The target is a bacterial (2Fe-2S)-binding protein.

Target sequence: MPKLTVEGVGEFEVPAGKRLVLALVDEAGVDQLHACGGKAACTTCKVEFVSGEPDQMTEAEKRVLAAKGLSGVRLSCQIACDADLAVRCVSRFAGSGRKNAGTRPGDAIDPPPAWTTKG

Starting nanobody sequence: EVQLVESGGGVVQPGGSLRLSCAASGFTFSNTNFYWYRQAAGIERELIASINRGGYTEYVDSVKGRFTISRDNSENTMYLQMNSLRAEDTGLYYCAAIPFSRTGGGWDYVYIYWGQGTLVTVSS

The two are predicted to dock like this:
């Protein structure tokens, strides 16, 4: 099973292929934001990679990050845990001022992934 | 109904210690992330410590090494041990909770709940 390290929290074994946003909630017990429900329609699921950042990204992720002018972050809803990963959770429900964290994302990457490489 | 009741606040001299308690009910305590916030006069409430449902803790730099968050799942109570208190630690201290529930093989959460606060005054 891949190992997910969350800086300042711990290390967790996660099912291969699990969406990173769900592993942060389920295995790591983190209050990770996912306001749009994991649809790449917001950036609240953003994380910073410490190690193991995948070379691939979905076209949806690439578009949203570019549209928002974000660098140095990835969208955890658009990443599957296929290998060992280490991240910092930089977007938490606690302290956000939001009334809720958004609908729990589904098990599969949504929108259906069209894979590309980081630019 | 969700209730969070803080206690243990008071007046203490610089360098002193206090232990805050947060008694919780209305949700499954062991499946809950807990937080301490503080609010000094004239500033917004700030997160200072957290403990997740797995027991992992996080602190802001200003309290690291001086404050310890802990939980007792058998007593449904979360704690904040505050040592080496300073004047700038004066404020209203709030307990907060994000309860998690099982859903389809995973976990879900919706709301954060707040206590009423307990006052800590550090003065000579």
């Amino acid at each position: 099973m891949p190992k997910l390290t969350v800086e300042g929290v711990g290390e967790f074994e996660v099912p291969a292929g699990k969406r990173l946003v769900l592993a942060l909630v389920d295995e790591a017990g983190v209050d990770q934001l996912h306001a749009c429900g994991g649809k790449a329609a917001c950036t609240t699921c953003k994380v910073e990679f410490v190690s193991g950042e995948p070379d691939q990204m979905t076209e949806a992720e690439k578009r949203v990050l570019a549209a928002k002018g974000l660098s140095g972050v990835r969208l955890s809803c658009q990443i599957a845990c296929d290998a060992d990963l280490a991240v910092r959770c930089v977007s938490r429900f606690a302290g956000s001022g939001r009334k809720n964290a958004g609908t729990r994302p589904g098990d599969a990457i949504d929108p259906p992934p069209a894979w590309t490489t980081k630019g | 109904e969700v209730q969070l009741v803080e206690s243990g606040g008071g007046v203490v001299q610089p360098g002193g210690s206090l232990r805050l308690s947060c008694a919780a009910s209305g949700f499954t305590f062991s499946n809950t992330n807990f937080y301490w916030y503080r609010q000094a006069a004239g500033i917004e409430r700030e997160l200072i410590a957290s403990i997740n449902r797995g027991g992992y803790t996080e602190y802001v730099d200003s309290v690291k090494g001086r404050f310890t968050i802990s939980r007792d799942n058998s007593e449904n109570t979360m704690y904040l041990q505050m040592n080496s208190l300073r004047a700038e630690d004066t404020g209203l201290y709030y307990c907060a909770a994000i309860p998690f529930s099982r859903t389809g093989g995973g976990w879900d959460y919706v709301y954060i709940y707040w206590g009423q606060g307990t006052l800590v005054t550090v003065s000579s």

However plausible, the structures and binding effects described here are computed, not measured.

Is the Y111N/I112L variant at least as good as the starting design? No, it is predicted to fall far short, with no reliable pose. In the binder's CDR3, I112 rests against target F93 and A94, while Y111 grazes target F93 and K99. Losing an aromatic ring and reshaping its neighbour may spoil this hydrophobic fit. The start remains the working design.

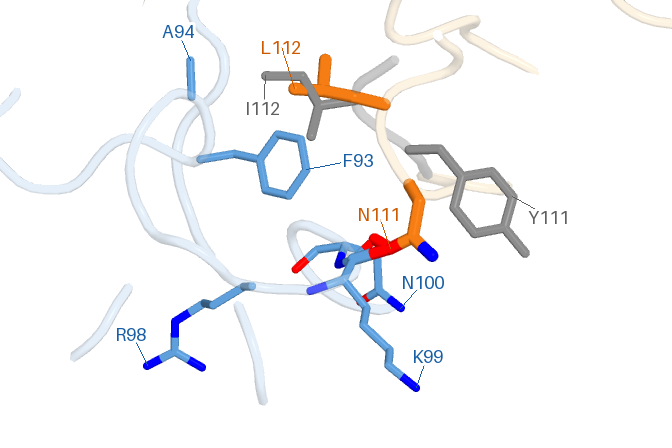
Y111N/I112L near target F93, A94 and K99, with old side chains gray, new ones orange and target residues blue. The close-ups each come from a single predicted structure, whose polar contacts are dashed; some don't hold up in repeat predictions, and the text doesn't count them.

Is N52T/E58G a stronger or weaker binder than the working design? Much weaker, by prediction. In CDR2, N52 hydrogen-bonds to the backbone of target A28, and E58 forms a salt bridge with target R92. Glycine removes the charge and threonine shortens the polar reach, which may explain why no convincing complex forms.

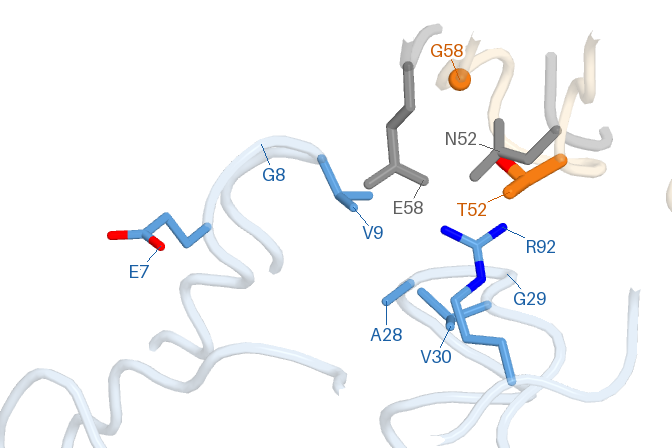
N52T/E58G beside target A28, G29 and R92.

Would you expect W107Y/V110H to help the binder engage the target? No, it should hinder engagement severely. Binder W107 lies against target D26, and its backbone hydrogen-bonds to target D26 and R104; tyrosine holds no lasting contact. Although H110 meets target N100, binder R53 and I98 lose contacts, suggesting a wider disturbance.

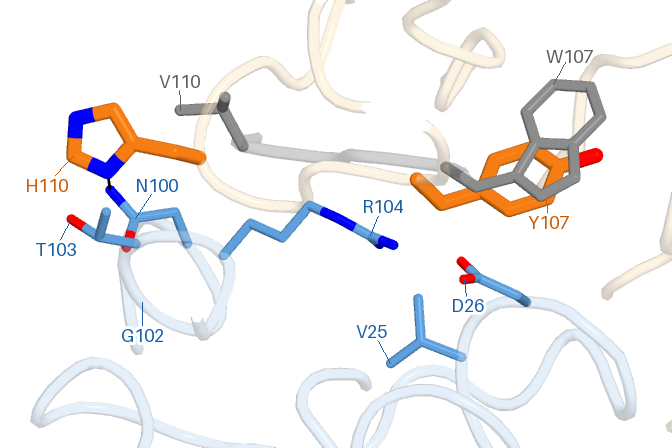
W107Y/V110H with target D26, N100 and R104.

Does Y56M/V110T clear the bar set by the working design? Yes, it is predicted to surpass it, and becomes the working design. In CDR2, methionine keeps tyrosine's hydrophobic contacts with target V9 and F12 but leaves G10. Threonine, like valine, only brushes target F93 and K99 through A101. These contacts do not explain the gain.

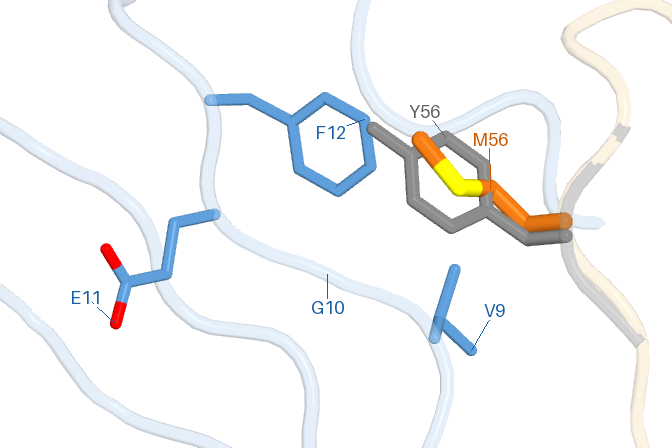
Y56M against target V9, G10 and F12.

Does G106R/W107Y bind more strongly or more weakly? Far more weakly in the prediction, which finds no dependable pose. Binder G106 sits at the edge of target D26 and R104, the pair that W107 holds. Arginine could restrict the loop or repel target R104, and replacing the tryptophan may add to the cost.

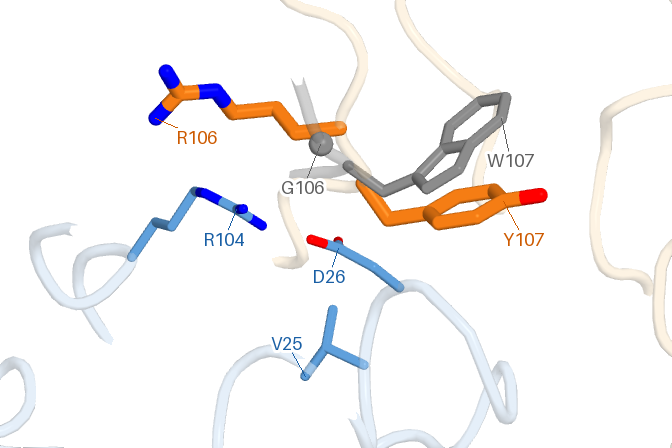
G106R/W107Y near target V25, D26 and R104.

Should G106D/Y109D help engagement? No, it should greatly hinder it, and the binder cannot be placed with confidence. Binder Y109 nestles among target V25, D31, F93 and A101 and hydrogen-bonds to the Q32 backbone. Aspartate plausibly leaves that space unfilled and brings like charge toward target D31, while G106D may do the same near target D26.

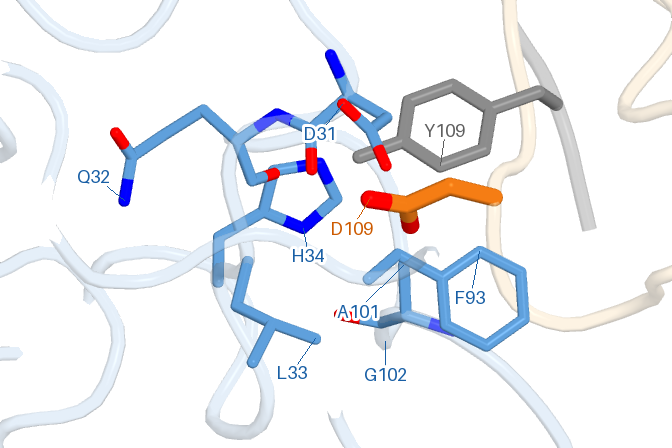
Y109D, laid onto the earlier design's pose, among target D31, Q32, F93 and A101.

Does I98W/W107K at least match the working design? No, its predicted binding is far poorer, without a credible pose. Binder I98 fits against target D31, F93 and A94, where tryptophan may be too bulky. Lysine at 107 also gives up the broad ring that lies on target D26.

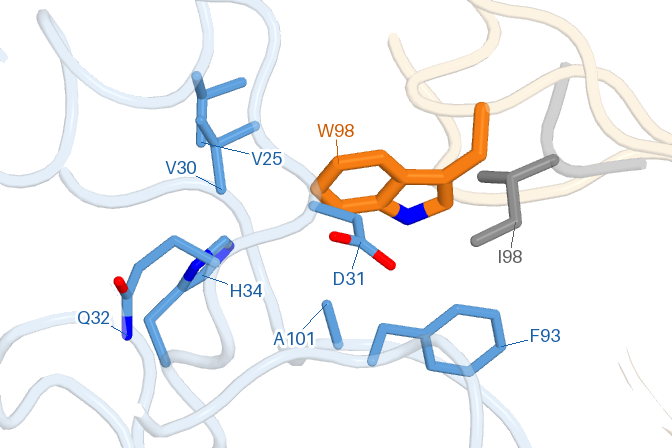
I98W beside target V30, D31 and F93.

Is N33L/E58S stronger or weaker? It is computed to be much weaker. In CDR1, leucine touches target D31 but cannot make N33's hydrogen bond to the target G29 backbone. Serine loses E58's salt bridge to target R92 and its contacts with G8 and V9. Binder N52 and R53 also lose hydrogen bonds, so the polar network appears to loosen.

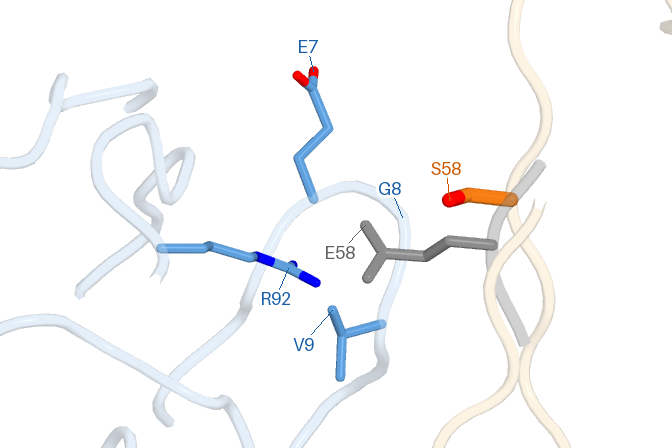
E58S near target G8, V9 and R92.

Would N52S/R53T improve the binder's grip? No, it should weaken it sharply, and no trustworthy pose emerges. Binder N52 and R53 hydrogen-bond to the backbone of a target helix, at A28 and at V25 and D26 respectively. Serine and threonine are polar too, but probably too short to reach.

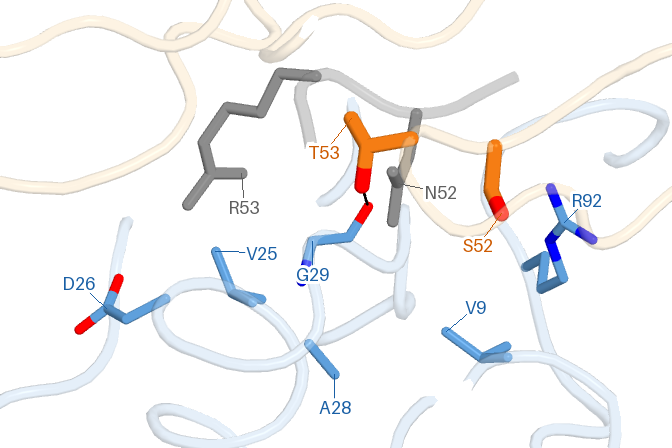
N52S/R53T alongside target V25, D26 and A28.

Does M56Y/I112E measure up to the working design? Yes, it is predicted to exceed it, and both mutations carry forward. The restored tyrosine touches target V9 but not F12 here, and glutamate keeps isoleucine's contact with target F93 but not A94, leaving the gain unexplained. Since swaps in both directions at 56 accompany gains, their partner mutations may matter more.

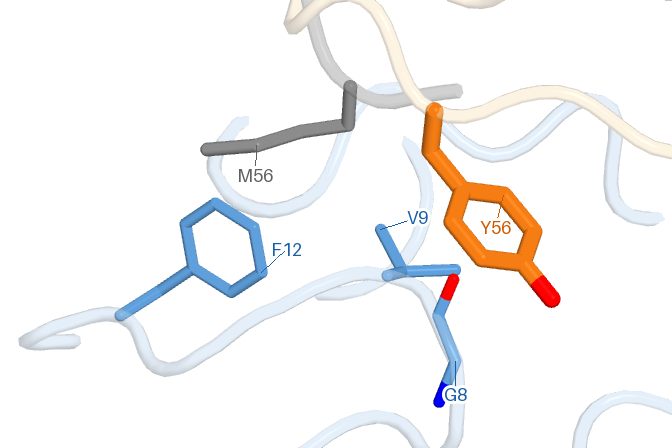
M56Y with target G8, V9 and F12.

Is G54L/T110R a stronger or weaker binder? Stronger, by prediction, and it becomes the working design. Where glycine has no stable contact, leucine lies against target A28, and nearby binder N52 gains contact with target G29. Arginine keeps threonine's backbone-to-backbone hydrogen bond with target A101. Added nonpolar contact is a plausible cause, though neither mutation is tested alone.

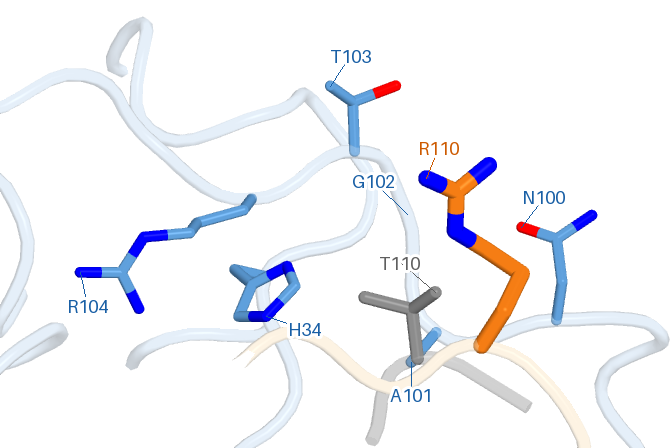
T110R beside target N100, A101 and G102.

Would you expect F100M/Y111F to help? No, it should hinder engagement. Methionine loses the contact of binder F100 with target V25, and phenylalanine loses that of binder Y111 with target N100. Binder Y109 also drops its hydrogen bond to the target D31 backbone, suggesting that the original residues help seat CDR3.

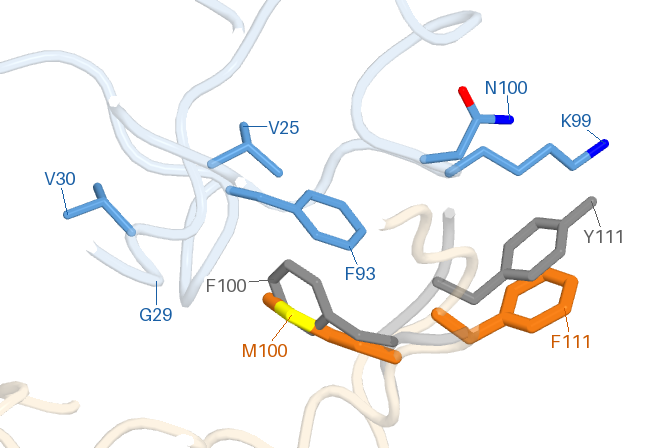
F100M/Y111F near target V25, F93 and N100.

Is N33Q/D108Q at least the equal of the working design? No, it is predicted to fall well short. Q33 still bonds to the target G29 backbone, while Q108 loses only a glancing contact with target R104. Binder L54, Y56 and Y109 all lose interactions, so the longer amide or the missing negative charge may shift the fit.

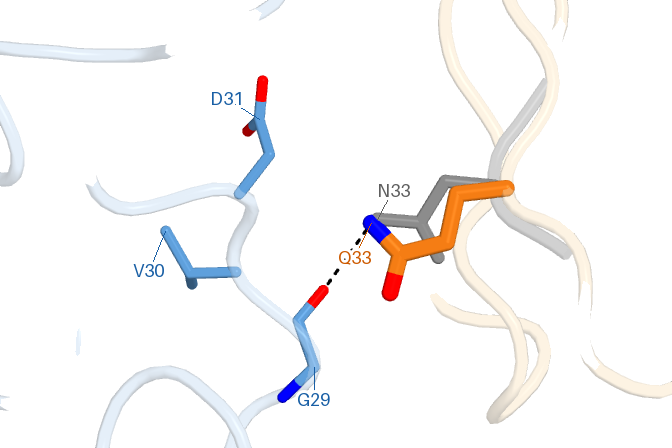
N33Q next to target G29, V30 and D31.

Is Y56F/R110K stronger or weaker? Neither: predicted binding is about on par, and the working design stays. Phenylalanine leaves target G10 but still covers V9 and F12, suggesting that the hydroxyl is dispensable. Lysine preserves the positive charge, though the backbone bond to target A101 lapses.

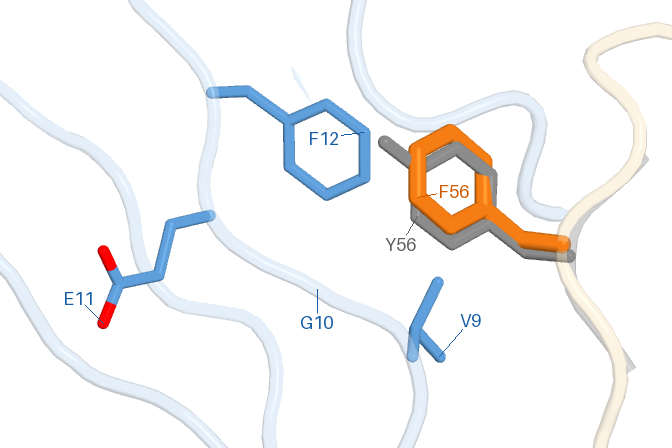
Y56F against target V9, G10 and F12.

Should I98M/E112L aid engagement? No, it should impair it greatly. Methionine touches the same target residues as I98, but leucine retains only target F93, losing A94 and the hydrogen bond that E112 now makes to the target G95 backbone. Binder Y37 also stops packing against that glycine. The lost bond, methionine's flexibility or both could be responsible.

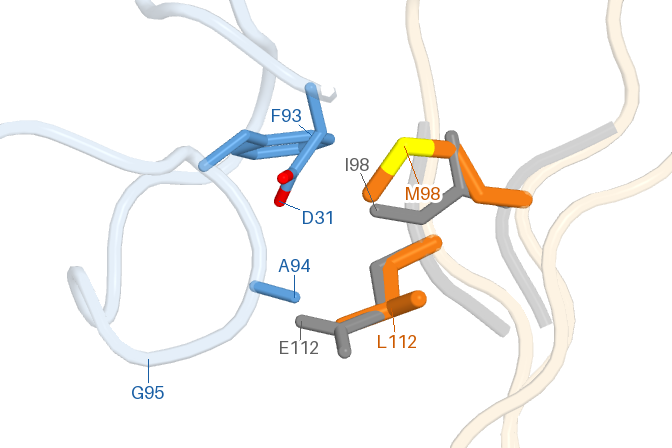
I98M/E112L with target D31, F93, A94 and G95.

Does R110E/E112I clear the bar? No, it falls short in the prediction. Isoleucine keeps contact with target F93 and A94 but cannot hydrogen-bond to G95, and E110 loses the backbone bond to target A101. Because the R110K design tolerates that second loss, the charge reversal or the change at 112 is the likelier cause.

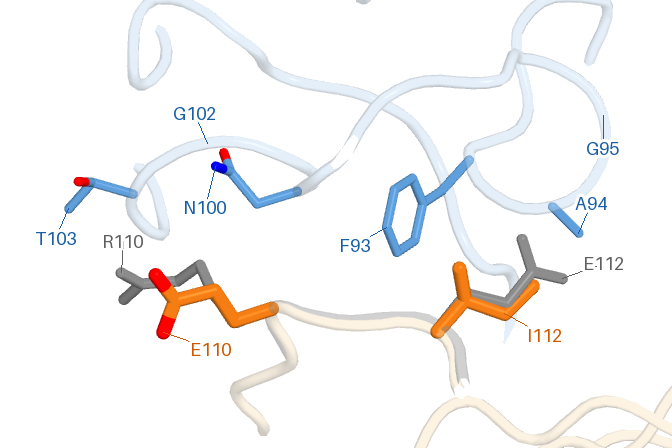
R110E/E112I near target F93, A94, G95 and N100.

Does Y56I/W107H bind more strongly or more weakly? It is expected to bind far more weakly. Isoleucine keeps target V9 and F12 but not G10, while histidine leaves target D26 and R104 for N100 and G102. Binder N33 and R53 lose hydrogen bonds too, suggesting a looser hold around the target helix.

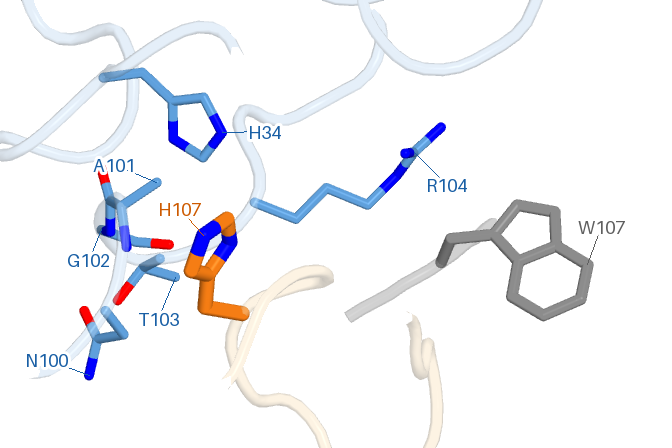
W107H near target N100, G102 and R104, with the old binder laid onto the new pose.

Would you expect G105R/W107Q to help? No, predicted engagement seems unaffected, and the working design stays. Glutamine trades W107's contacts for packing and a hydrogen bond with target N100, while R105 lacks even glycine's faint contact with target D26. Binder R53 loses its bond to that aspartate's backbone, but binder R102 gains a salt bridge to its side chain, which may compensate despite the like charge of target R104 nearby.

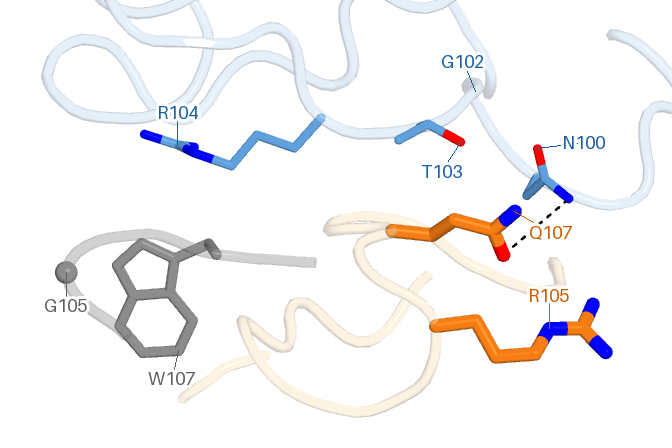
G105R/W107Q near target N100 and R104, with the old binder laid onto the new pose.

The best design overall differs from the start by G54L/V110R/I112E and is predicted to bind far better, with a confidently modelled interface.

Final sequence: EVQLVESGGGVVQPGGSLRLSCAASGFTFSNTNFYWYRQAAGIERELIASINRLGYTEYVDSVKGRFTISRDNSENTMYLQMNSLRAEDTGLYYCAAIPFSRTGGGWDYRYEYWGQGTLVTVSS

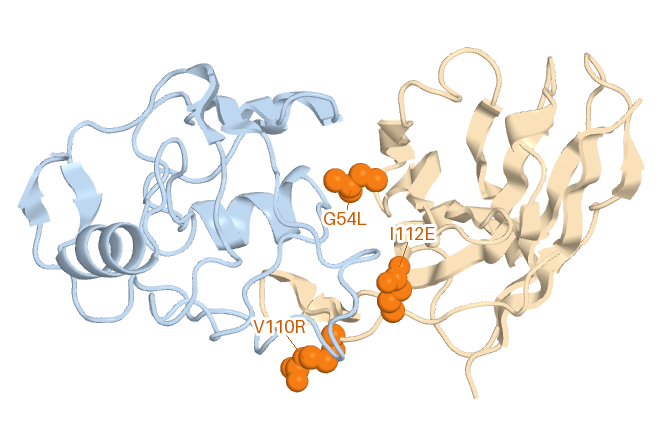
The final complex, with the target pale blue, the binder pale orange and the G54L/V110R/I112E side chains as orange spheres.

The predictions favor a binder that hydrogen-bonds to this target's exposed backbone: N33, N52 and R53 along target V25 to G29, and Y37 and E112 at target G95. They also favor an acidic residue at 58, opposite target R92. Packing comes from binder I98 and Y109 around target D31 and F93, F100 on target V25, L54 on target A28, and an aromatic residue or methionine at 56 over target V9 and F12. Arginine or lysine suits position 110, and tryptophan suits 107, although glutamine is tolerated there alongside R105.

The predictions discourage shortening the polar CDR2 side chains, replacing N33 or I98, placing an acid at 109, and trading E112 for a hydrophobic residue. Because the mutations come in pairs, each preference at a single position remains an inference.